The target was an RT0821/Lpp0805 family surface protein from Roseibium, possibly a single domain of it. The site comprised a stretch of β-strands, an adjoining loop and a neighboring helix, and the binder was a 115-residue nanobody.

Target sequence: MQVGTDDLKTPTILTGSIPSAADEAYTDLSVEDRQSIAKNFDTLDKDLASGAGLDDLKLPWLNGISGNSGTISEINSTAFTQTGCLGFKTTANTISGIKLYSGTACRDITQKFAVTALTVSDA

Starting nanobody sequence: QVQLVESGGGLVQAGGSLRLSCAASGFIPSDDTFYWYRQAPGKEREWVAAIDWSSGITEYADSVKGRFTISRDNAKNTVYLQMNSLKPEDTAVYYCYVDQDDRYWGQGTQVTVSA

The two are predicted to dock like this:
């Protein structure tokens, strides 16, 4: 087993370990990217209790700081009343290319959503 | 308080063009995104286009990609939607939307595309 380094001069591939899909997602999408995603869910208040039509809904997100953007889909509110959380998928256009992500966003008592889990999905 | 006022809607033949405007007053620019939505009779409101105010990056719904262009004018605090190659399916009330410190919608402007 080889252990890679974090040195800036030479990238090293870790033999015998692979970064998790969550580690990759958080490397690809910054805190600000995740905030841009979450803002879209704040517009869904009137539909969340019913859940009707959410999984067909497409919502954009754009982060002007990173230049990253994407389209949210497959929004799932079935557990929202009990947990305050939504499931979702999103594409992202980043310097790493176009990938698909699966995530969870949760709303606190101030009614603002935050992304609480994110993973790269297999294409 | 942000106020959004849409204008530029009207009746146009299929294949024609219209330019919608959304004048924003009370808007304090940040990393906010402006949106165009539309709602046809008997249908749910759907997203059409979005622009990040500060960077100018854009996203489009697949149904309008290549035909519609969203833009903004910082000096006039105005967002535009240039709609080309209009189809009868584009007939709807078009709404401007921004979520800054609250959710702000315009009154809507009617676009009607005749066959």
């Amino acid at each position: 087993m080889q252990v890679g380094t974090d040195d800036l001069k030479t990238p090293t591939i870790l033999t015998g370990s692979i970064p998790s899909a969550a580690d990759e997602a958080y490397t690809d999408l910054s805190v600000e990217d995740r905030q841009s995603i979450a803002k879209n869910f704040d517009t869904l208040d009137k539909d969340l209790a019913s859940g009707a039509g959410l999984d067909d809904l497409k919502l954009p997100w754009l982060n002007g700081i990173s230049g990253n953007s994407g389209t949210i889909s497959e929004i799932n509110s079935t557990a929202f009343t009990q947990t305050g959380c939504l499931g979702f998928k999103t594409t992202a256009n980043t310097i790493s290319g176009i990938k698909l992500y699966s995530g969870t966003a949760c709303r606190d008592i101030t009614q603002k959503f935050a992304v609480t889990a994110l993973t790269v999905s297999d294409a | 308080q942000v106020q959004l006022v849409e204008s530029g809607g009207g009746l146009v033949q299929a294949g024609g063009s219209l330019r919608l405007s959304c004048a924003a007053s009370g808007f304090i620019p940040s990393d906010d995104t402006f949106y165009w939505y539309r709602q046809a009779p008997g249908k749910e409101r759907e997203w059409v286009a979005a622009i990040d105010w500060s960077s100018g990056i854009t996203e489009y719904a697949d149904s309008v990609k290549g035909r519609f262009t969203i833009s903004r004018d910082n000096a006039k605090n105005t967002v535009y939607l240039q709609m080309n190659s209009l189809k009868p399916e584009d007939t709807a009330v078009y709404y401007c939307y921004v979520d800054q410190d609250d959710r702000y919608w315009g009154q809507g402007t009617q676009v009607t595309v005749s066959a």

Residues are numbered sequentially along each chain, not by an antibody scheme. All structures and effects described here were computed rather than measured, with each design judged at its predicted interface.

Initially, the nanobody's Tyr35, Trp47 and Ala50 surrounded target Pro60, its CDR2 lay across target Leu62 and nearby residues, and its CDR3 reached the helix.

Round 1 combined Y35A and D99E. Tyr35 in CDR1 had packed on target Pro60, while Asp99 in CDR3 only grazed target Thr43. The variant underperformed the starting design by a wide margin in silico and could not be placed reliably on the target. Losing an aromatic ring against proline, usually a favorable pairing, was a plausible cause, although the two mutations were not separated.

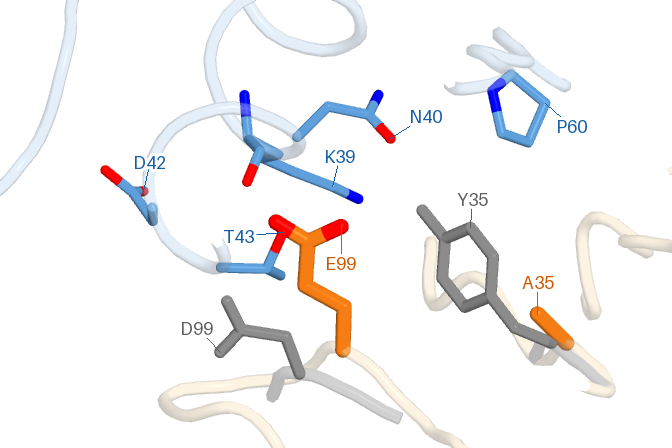
Y35A and D99E, laid onto the earlier pose, near target Lys39, Thr43 and Pro60, with old side chains gray, new ones orange and target residues blue. Here and below, any dashes link polar atoms that lie close in one sampled model; the text goes by what most predictions agree on, which may be fewer bonds.

Round 2 introduced I51Y, I57Q and R103T. In CDR2, Ile51 had brushed target Leu62, and Ile57 had rested on Leu62 and Gly67; Arg103 in CDR3 had hydrogen-bonded to the backbone of target Asp42. The predicted effect was strongly negative, and no dependable complex emerged. Polar glutamine may have covered the leucine poorly, but any of the three mutations could have contributed.

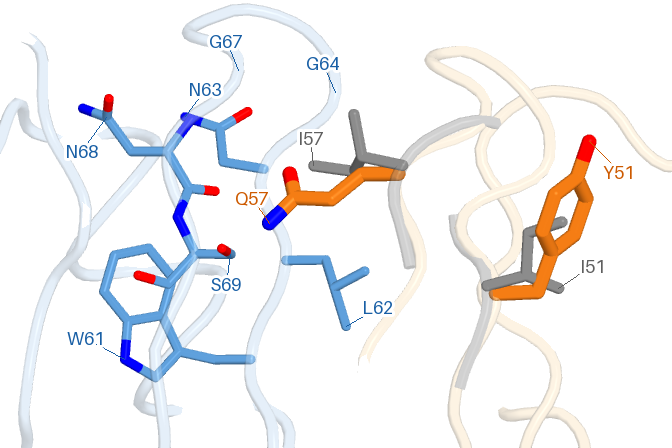
I57Q and I51Y, laid onto the earlier pose, beside target Leu62 and Gly67.

Round 3 paired I57W with E59H, changing Ile57 on target Leu62 and its CDR2 neighbor Glu59, which had hydrogen-bonded to target Ser69 and Asn93. The pair was predicted to diminish binding sharply, leaving the binding mode uncertain. Tryptophan may have been too bulky, and histidine could not be expected to reproduce a carboxylate's hydrogen bonds.

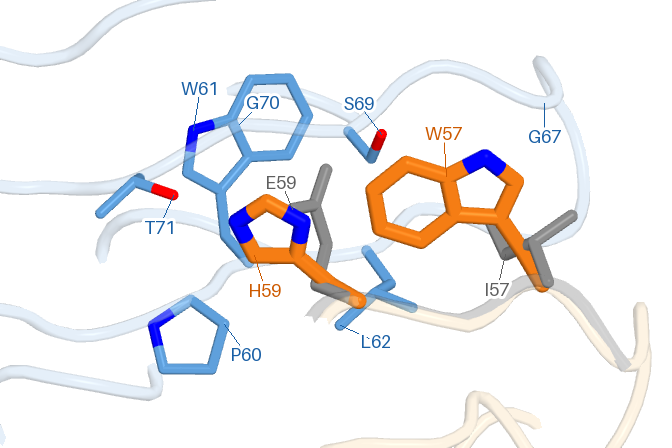
E59H and I57W, laid onto the earlier pose, near target Leu62, Gly67 and Ser69.

In round 4, the mutations were D32H, A50S and S55Y. Asp32 had no persistent contact, Ala50 sat against target Pro60, and Ser55 against Gly64 in the target's loop. This variant greatly underperformed in silico and had no well-defined pose. A hydroxyl beside the nonpolar proline, or a large ring against the loop, could have been responsible.

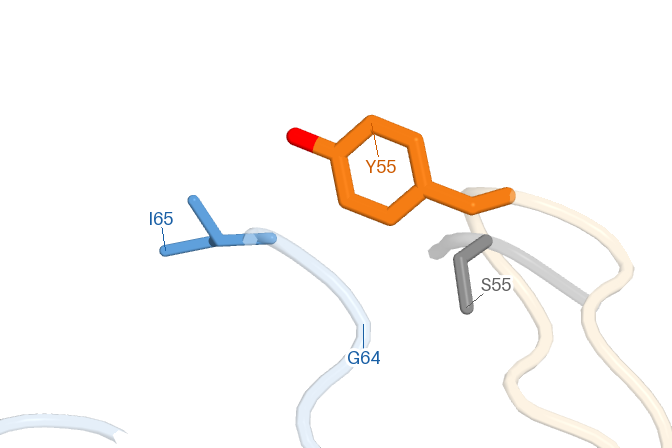
S55Y beside target Gly64 and Ile65.

Round 5 tested Y35F, A50V and E59S. All three original residues had packed on target Pro60, with Glu59 also bonding to Ser69 and Asn93. The predicted effect was heavily negative, with no trustworthy placement. Serine was probably too short to replace glutamate, and valine may have crowded the proline.

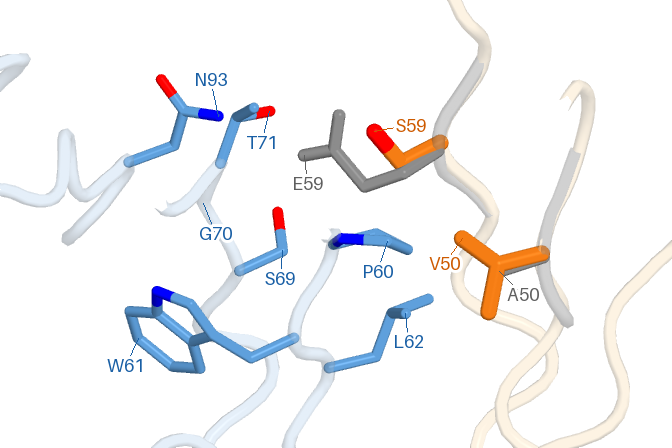
E59S and A50V, laid onto the earlier pose, near target Pro60, Ser69 and Asn93.

Round 6 applied I57Y and E59I to the two CDR2 residues that lay across target Leu62, Gly67 and Ser69. Together they were predicted to diminish binding severely, and the complex was not modelled with confidence. Isoleucine offered no side-chain hydrogen bonds to the target's polar groups, while tyrosine added considerable bulk.

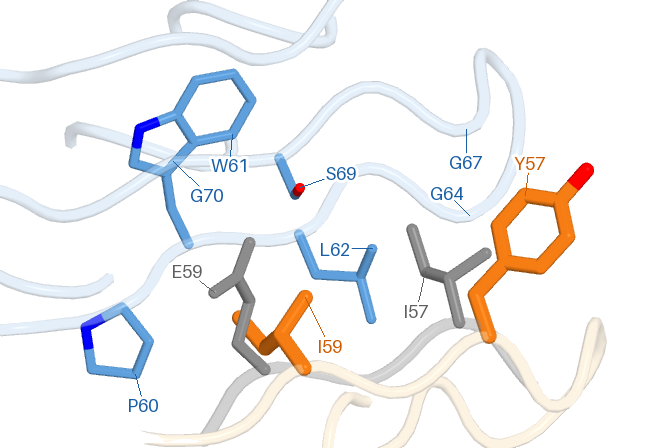
E59I and I57Y near target Leu62, Gly67 and Ser69.

Round 7 combined S54N and I57L. Ser54 had no steady contact, and Ile57 packed on target Leu62 and Gly67. The variant outperformed the starting design in silico and became the working design. Leu57 kept those contacts and also reached target Ser69, whereas Asn54 stayed off the interface. Moving the branch point outward at the same size and hydrophobicity probably improved the fit, though a contribution from Asn54 was not excluded.

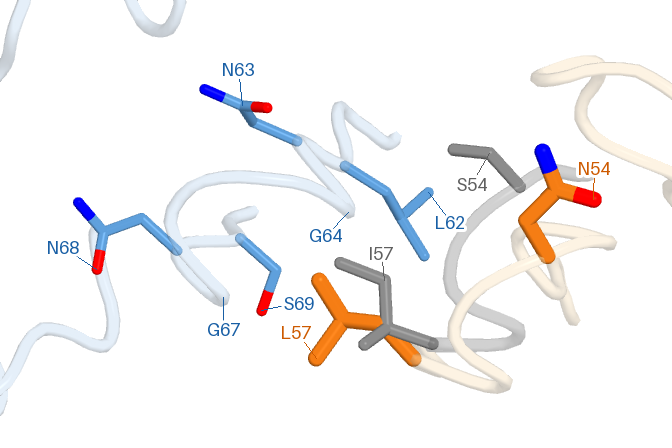
I57L and S54N near target Leu62, Gly67 and Ser69.

Round 8 introduced L57R and E59V. Leu57 had covered target Leu62, and Glu59 now hydrogen-bonded to target Ser69, Thr71 and the Gly70 backbone. The predicted effect relative to the working design was strongly negative, and no reliable pose was found. Putting a charge on the nonpolar patch and a hydrocarbon on the polar one likely mismatched both.

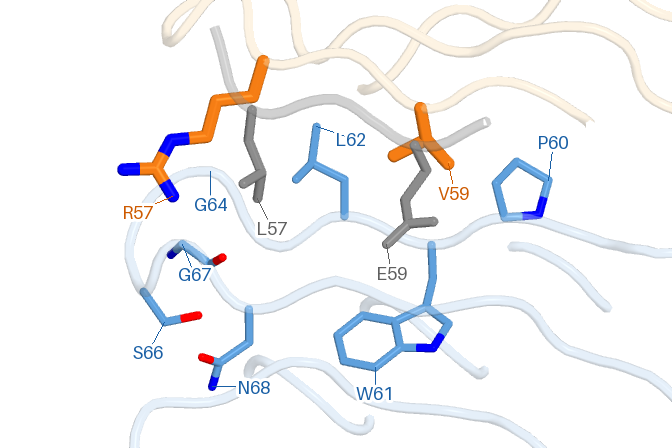
L57R and E59V near target Pro60, Leu62 and Gly67.

Round 9 comprised T33D, D52E and D99Y. Thr33 in CDR1 had skimmed target Leu62, Asp52 in CDR2 had packed on it, and Asp99 had lightly touched target Thr43. The variant underperformed in silico and was set aside. Asp33 formed a salt bridge with target Lys39, Glu52 shifted to Gly64, and Tyr99 packed on Asp42. Elsewhere, binder Tyr35 gained a hydrogen bond to target Asn40, while Glu59 lost its bond to Thr71. These mostly favorable-looking contacts did not explain the decline.

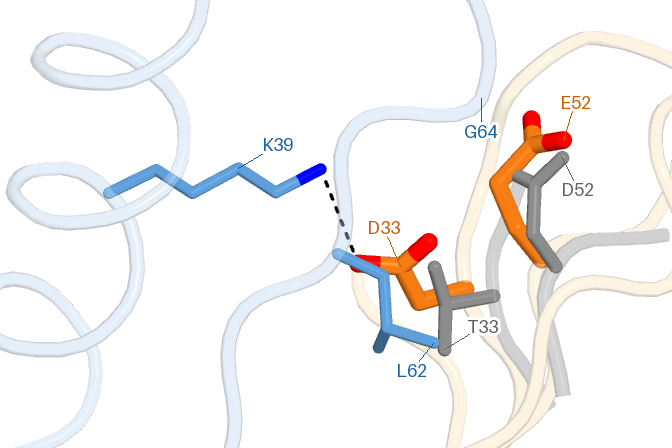
D52E and T33D near target Lys39, Leu62 and Gly64.

Round 10 paired L57F with R103H. Leu57 had lain on target Leu62, Gly67 and Ser69, and Arg103 had bonded to the target's Asp42 backbone. The mutations were predicted to diminish binding greatly, and gave no credible pose. Phenylalanine preserved hydrophobicity, so its size and rigid shape were possible liabilities, as was the shorter reach of histidine.

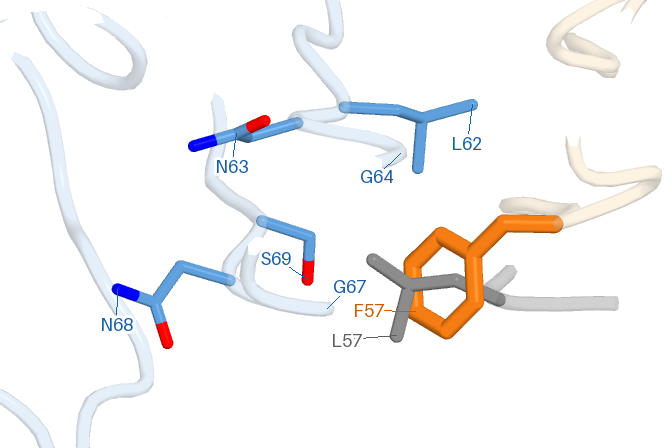
L57F beside target Leu62, Gly67 and Ser69.

Round 11 tested T33K, D52F and D99N. Of the original residues, Asp52 had packed on target Leu62, while Thr33 and Asp99 made only glancing contact. The variant underperformed badly in silico, with its position on the target unresolved. Lys33 may have been repelled by target Lys39, and Phe52 may have crowded the loop.

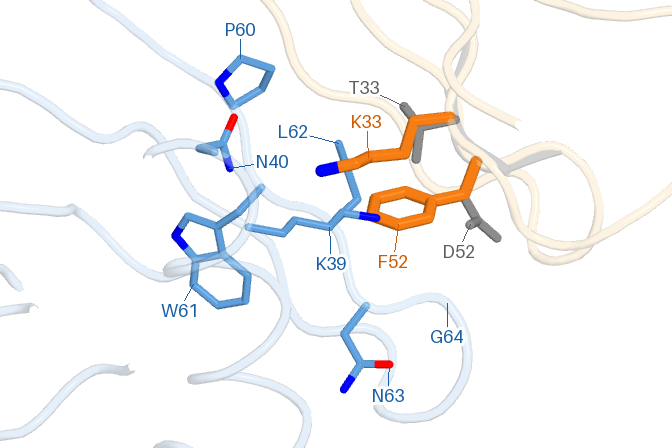
D52F and T33K, laid onto the earlier pose, near target Lys39, Leu62 and Gly64.

Round 12 combined P29R and D99Y. Pro29 in CDR1 had no stable contact, and Asp99 just reached target Thr43. The predicted effect was positive, and both mutations entered the working design. Tyr99 packed on target Asp42 and Thr43, while Arg29 stayed clear of the target. Binder Arg103 gained contacts with the target's Leu44 backbone and Asp45, and Asp52 loosened from Leu62. Replacing a carboxylate with a broad ring plausibly suited this acidic helix, but Tyr99 had also been present in round 9, so its value may have depended on context.

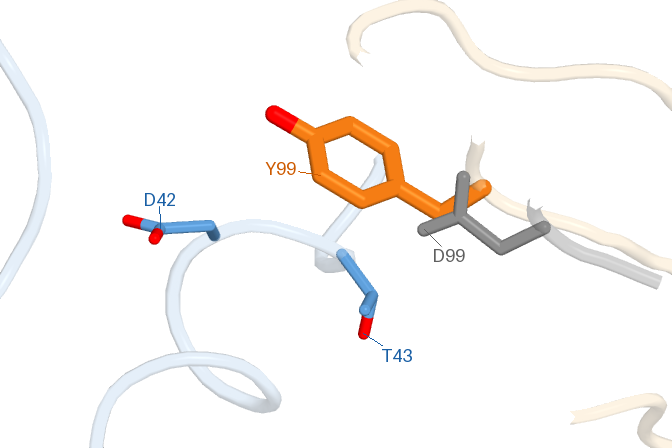
D99Y beside target Asp42 and Thr43.

Round 13 introduced I51F, D52G and T58I, at CDR2 positions that each only brushed target Leu62. The set was predicted to diminish binding steeply, and no convincing complex formed. Such marginal contacts did not account for the loss; the mutations may instead have disturbed the shape of CDR2.

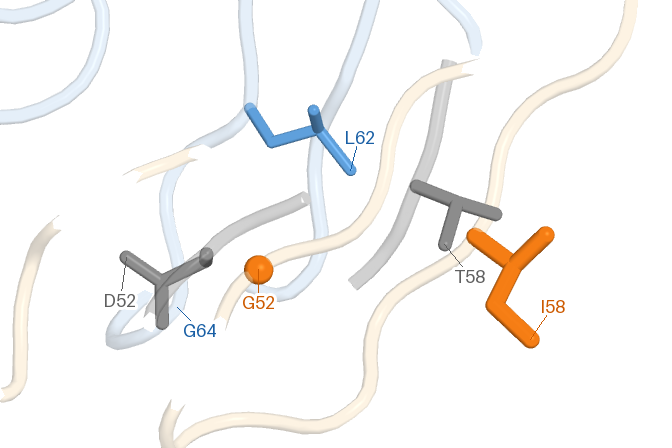
T58I and D52G near target Leu62 and Gly64.

In round 14, L57E accompanied R103I. Leu57 had packed on target Leu62, Gly67 and Ser69, and Arg103 had hydrogen-bonded to the backbone of target Asp42, Thr43 and Leu44. The predicted effect was markedly negative, without a settled pose. Burying a carboxylate against leucine was probably costly, and the share due to Ile103 was unknown.

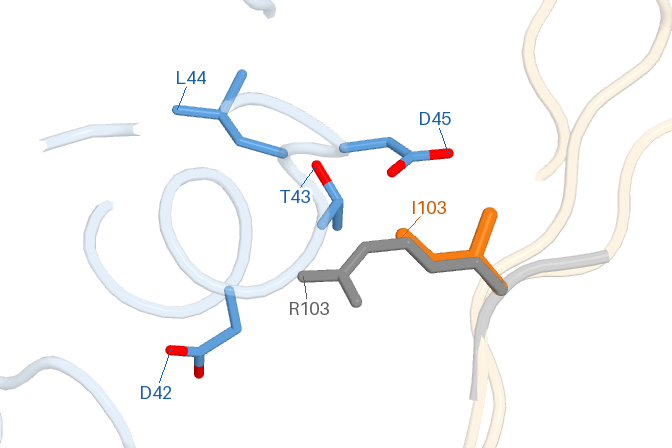
R103I, laid onto the earlier pose, beside target Asp42, Thr43, Leu44 and Asp45.

Round 15 combined T33D, D52E and R103S. Thr33 had grazed target Lys39 and Leu62, Asp52 had grazed Leu62 and Gly64, and Arg103 had bonded to the helix backbone. The variant outperformed the working design in silico and replaced it. Asp33 formed a salt bridge with target Lys39, and the longer Glu52 packed on Leu62 and bonded to the Gly64 backbone. Ser103 retained only slight contact with Thr43. Binder Leu57 gained target Asn63 and Tyr99 gained a hydrogen bond to target Lys112, while binder Glu44 lost a salt bridge to target Lys46. This design differed from the round 9 variant only by Arg29 and Ser103, suggesting that one or both let the acidic residues settle more productively.

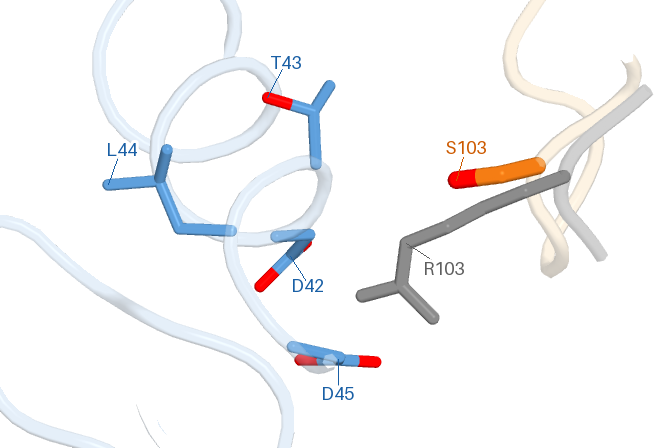
R103S beside target Asp42, Thr43, Leu44 and Asp45.

Round 16 tested S55I, L57F and Y99N. Ser55 had touched target Gly64, Leu57 had spanned the patch around Leu62, and Tyr99 had engaged Asp42, Thr43 and Lys112. The variant underperformed drastically in silico and lacked a reliable pose. Added bulk in CDR2 and removal of the ring from the helix were both plausible causes.

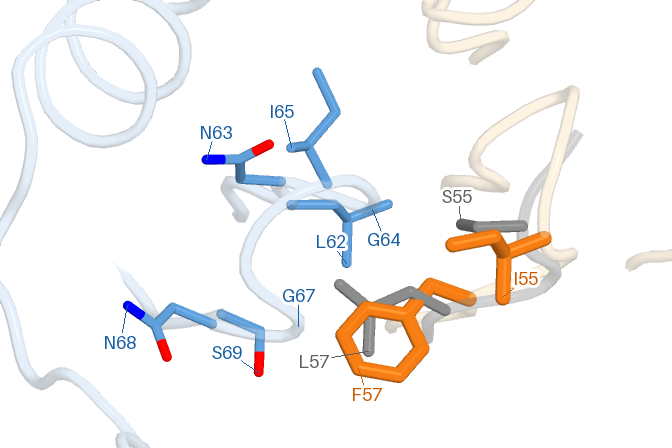
L57F and S55I near target Leu62, Gly64 and Gly67.

Round 17 paired Y35W with E59D. Tyr35 had packed on target Pro60 and bonded to Asn40, while Glu59 had bonded to target Ser69, Asn93 and the Gly70 backbone. Though chemically conservative, the mutations were predicted to diminish binding substantially, leaving the pose in doubt. Aspartate may have fallen short of its partners, and tryptophan was larger and lacked the hydroxyl.

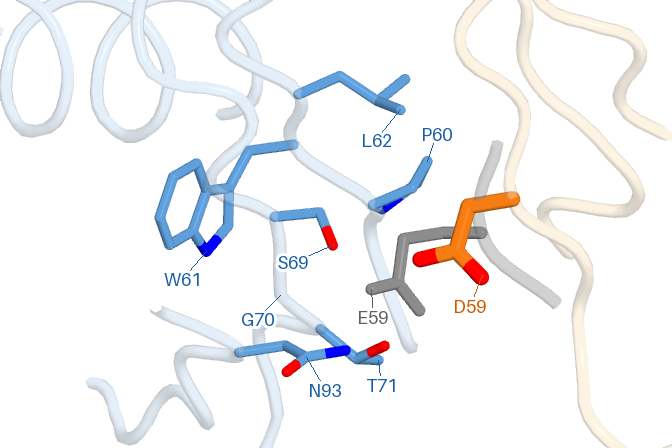
E59D near target Ser69, Gly70 and Asn93.

Round 18 combined D33L and L57F. Asp33 had paired with target Lys39, and Leu57 had packed on target Leu62, Asn63, Gly67 and Ser69. The predicted effect was strongly negative, and the nanobody could not be positioned dependably. Leucine could not keep the salt bridge, and Phe57 had now appeared in three poorly performing variants, although never alone.

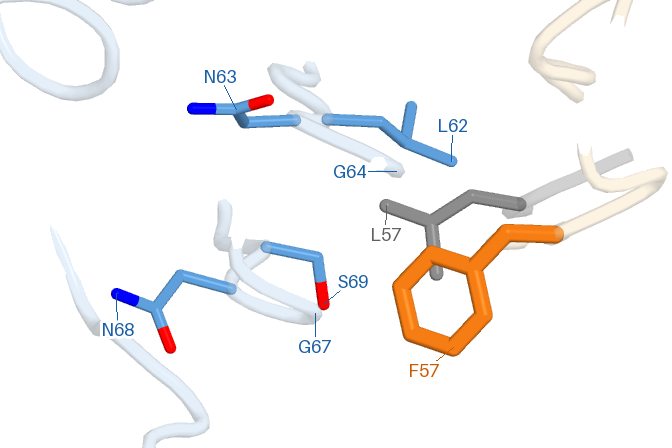
L57F near target Leu62, Asn63, Gly67 and Ser69.

The best design was that of round 15, carrying P29R, T33D, D52E, S54N, I57L, D99Y and R103S. It far outperformed the starting design in silico, and its interface was predicted with confidence.

Final nanobody sequence: QVQLVESGGGLVQAGGSLRLSCAASGFIRSDDDFYWYRQAPGKEREWVAAIEWNSGLTEYADSVKGRFTISRDNAKNTVYLQMNSLKPEDTAVYYCYVYQDDSYWGQGTQVTVSA

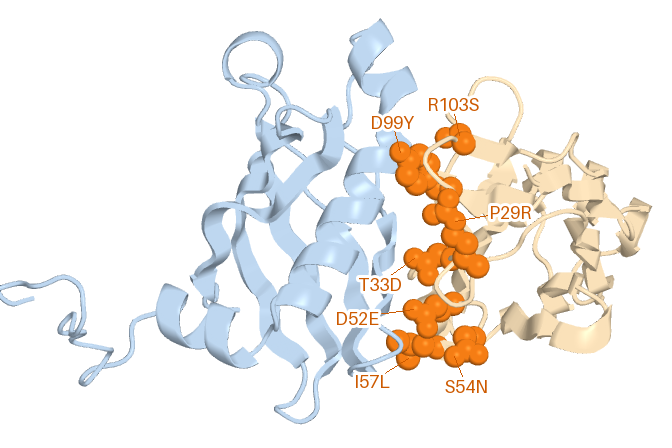
The whole final complex, with the target pale blue, the binder pale orange and side chains that differ from the start as orange spheres.

Overall, the predictions favored a close-fitting nonpolar center bordered by well-placed polar groups. Target Pro60 was best served by binder Tyr35, Trp47 and a small Ala50, with Tyr35 also bonding to target Asn40. The patch around target Leu62 favored a medium aliphatic residue at binder position 57, preferably leucine, alongside Glu59 reaching target Ser69, Gly70 and Asn93. The loop at target Gly64 suited a small Ser55 and, in the final context, Glu52. At the edges, binder Asp33 and Asp101 complemented target Lys39 and Lys112, while Tyr97 and Tyr99 covered the helix at Thr43; arginine at binder position 103 was dispensable. The predictions argued against aromatic, polar or charged residues at binder position 57, any tested replacement of Tyr35 or Glu59, added bulk at position 55, and a positive charge facing target Lys39. Because mutations were always made in groups, these preferences were inferred from patterns across rounds rather than established one residue at a time.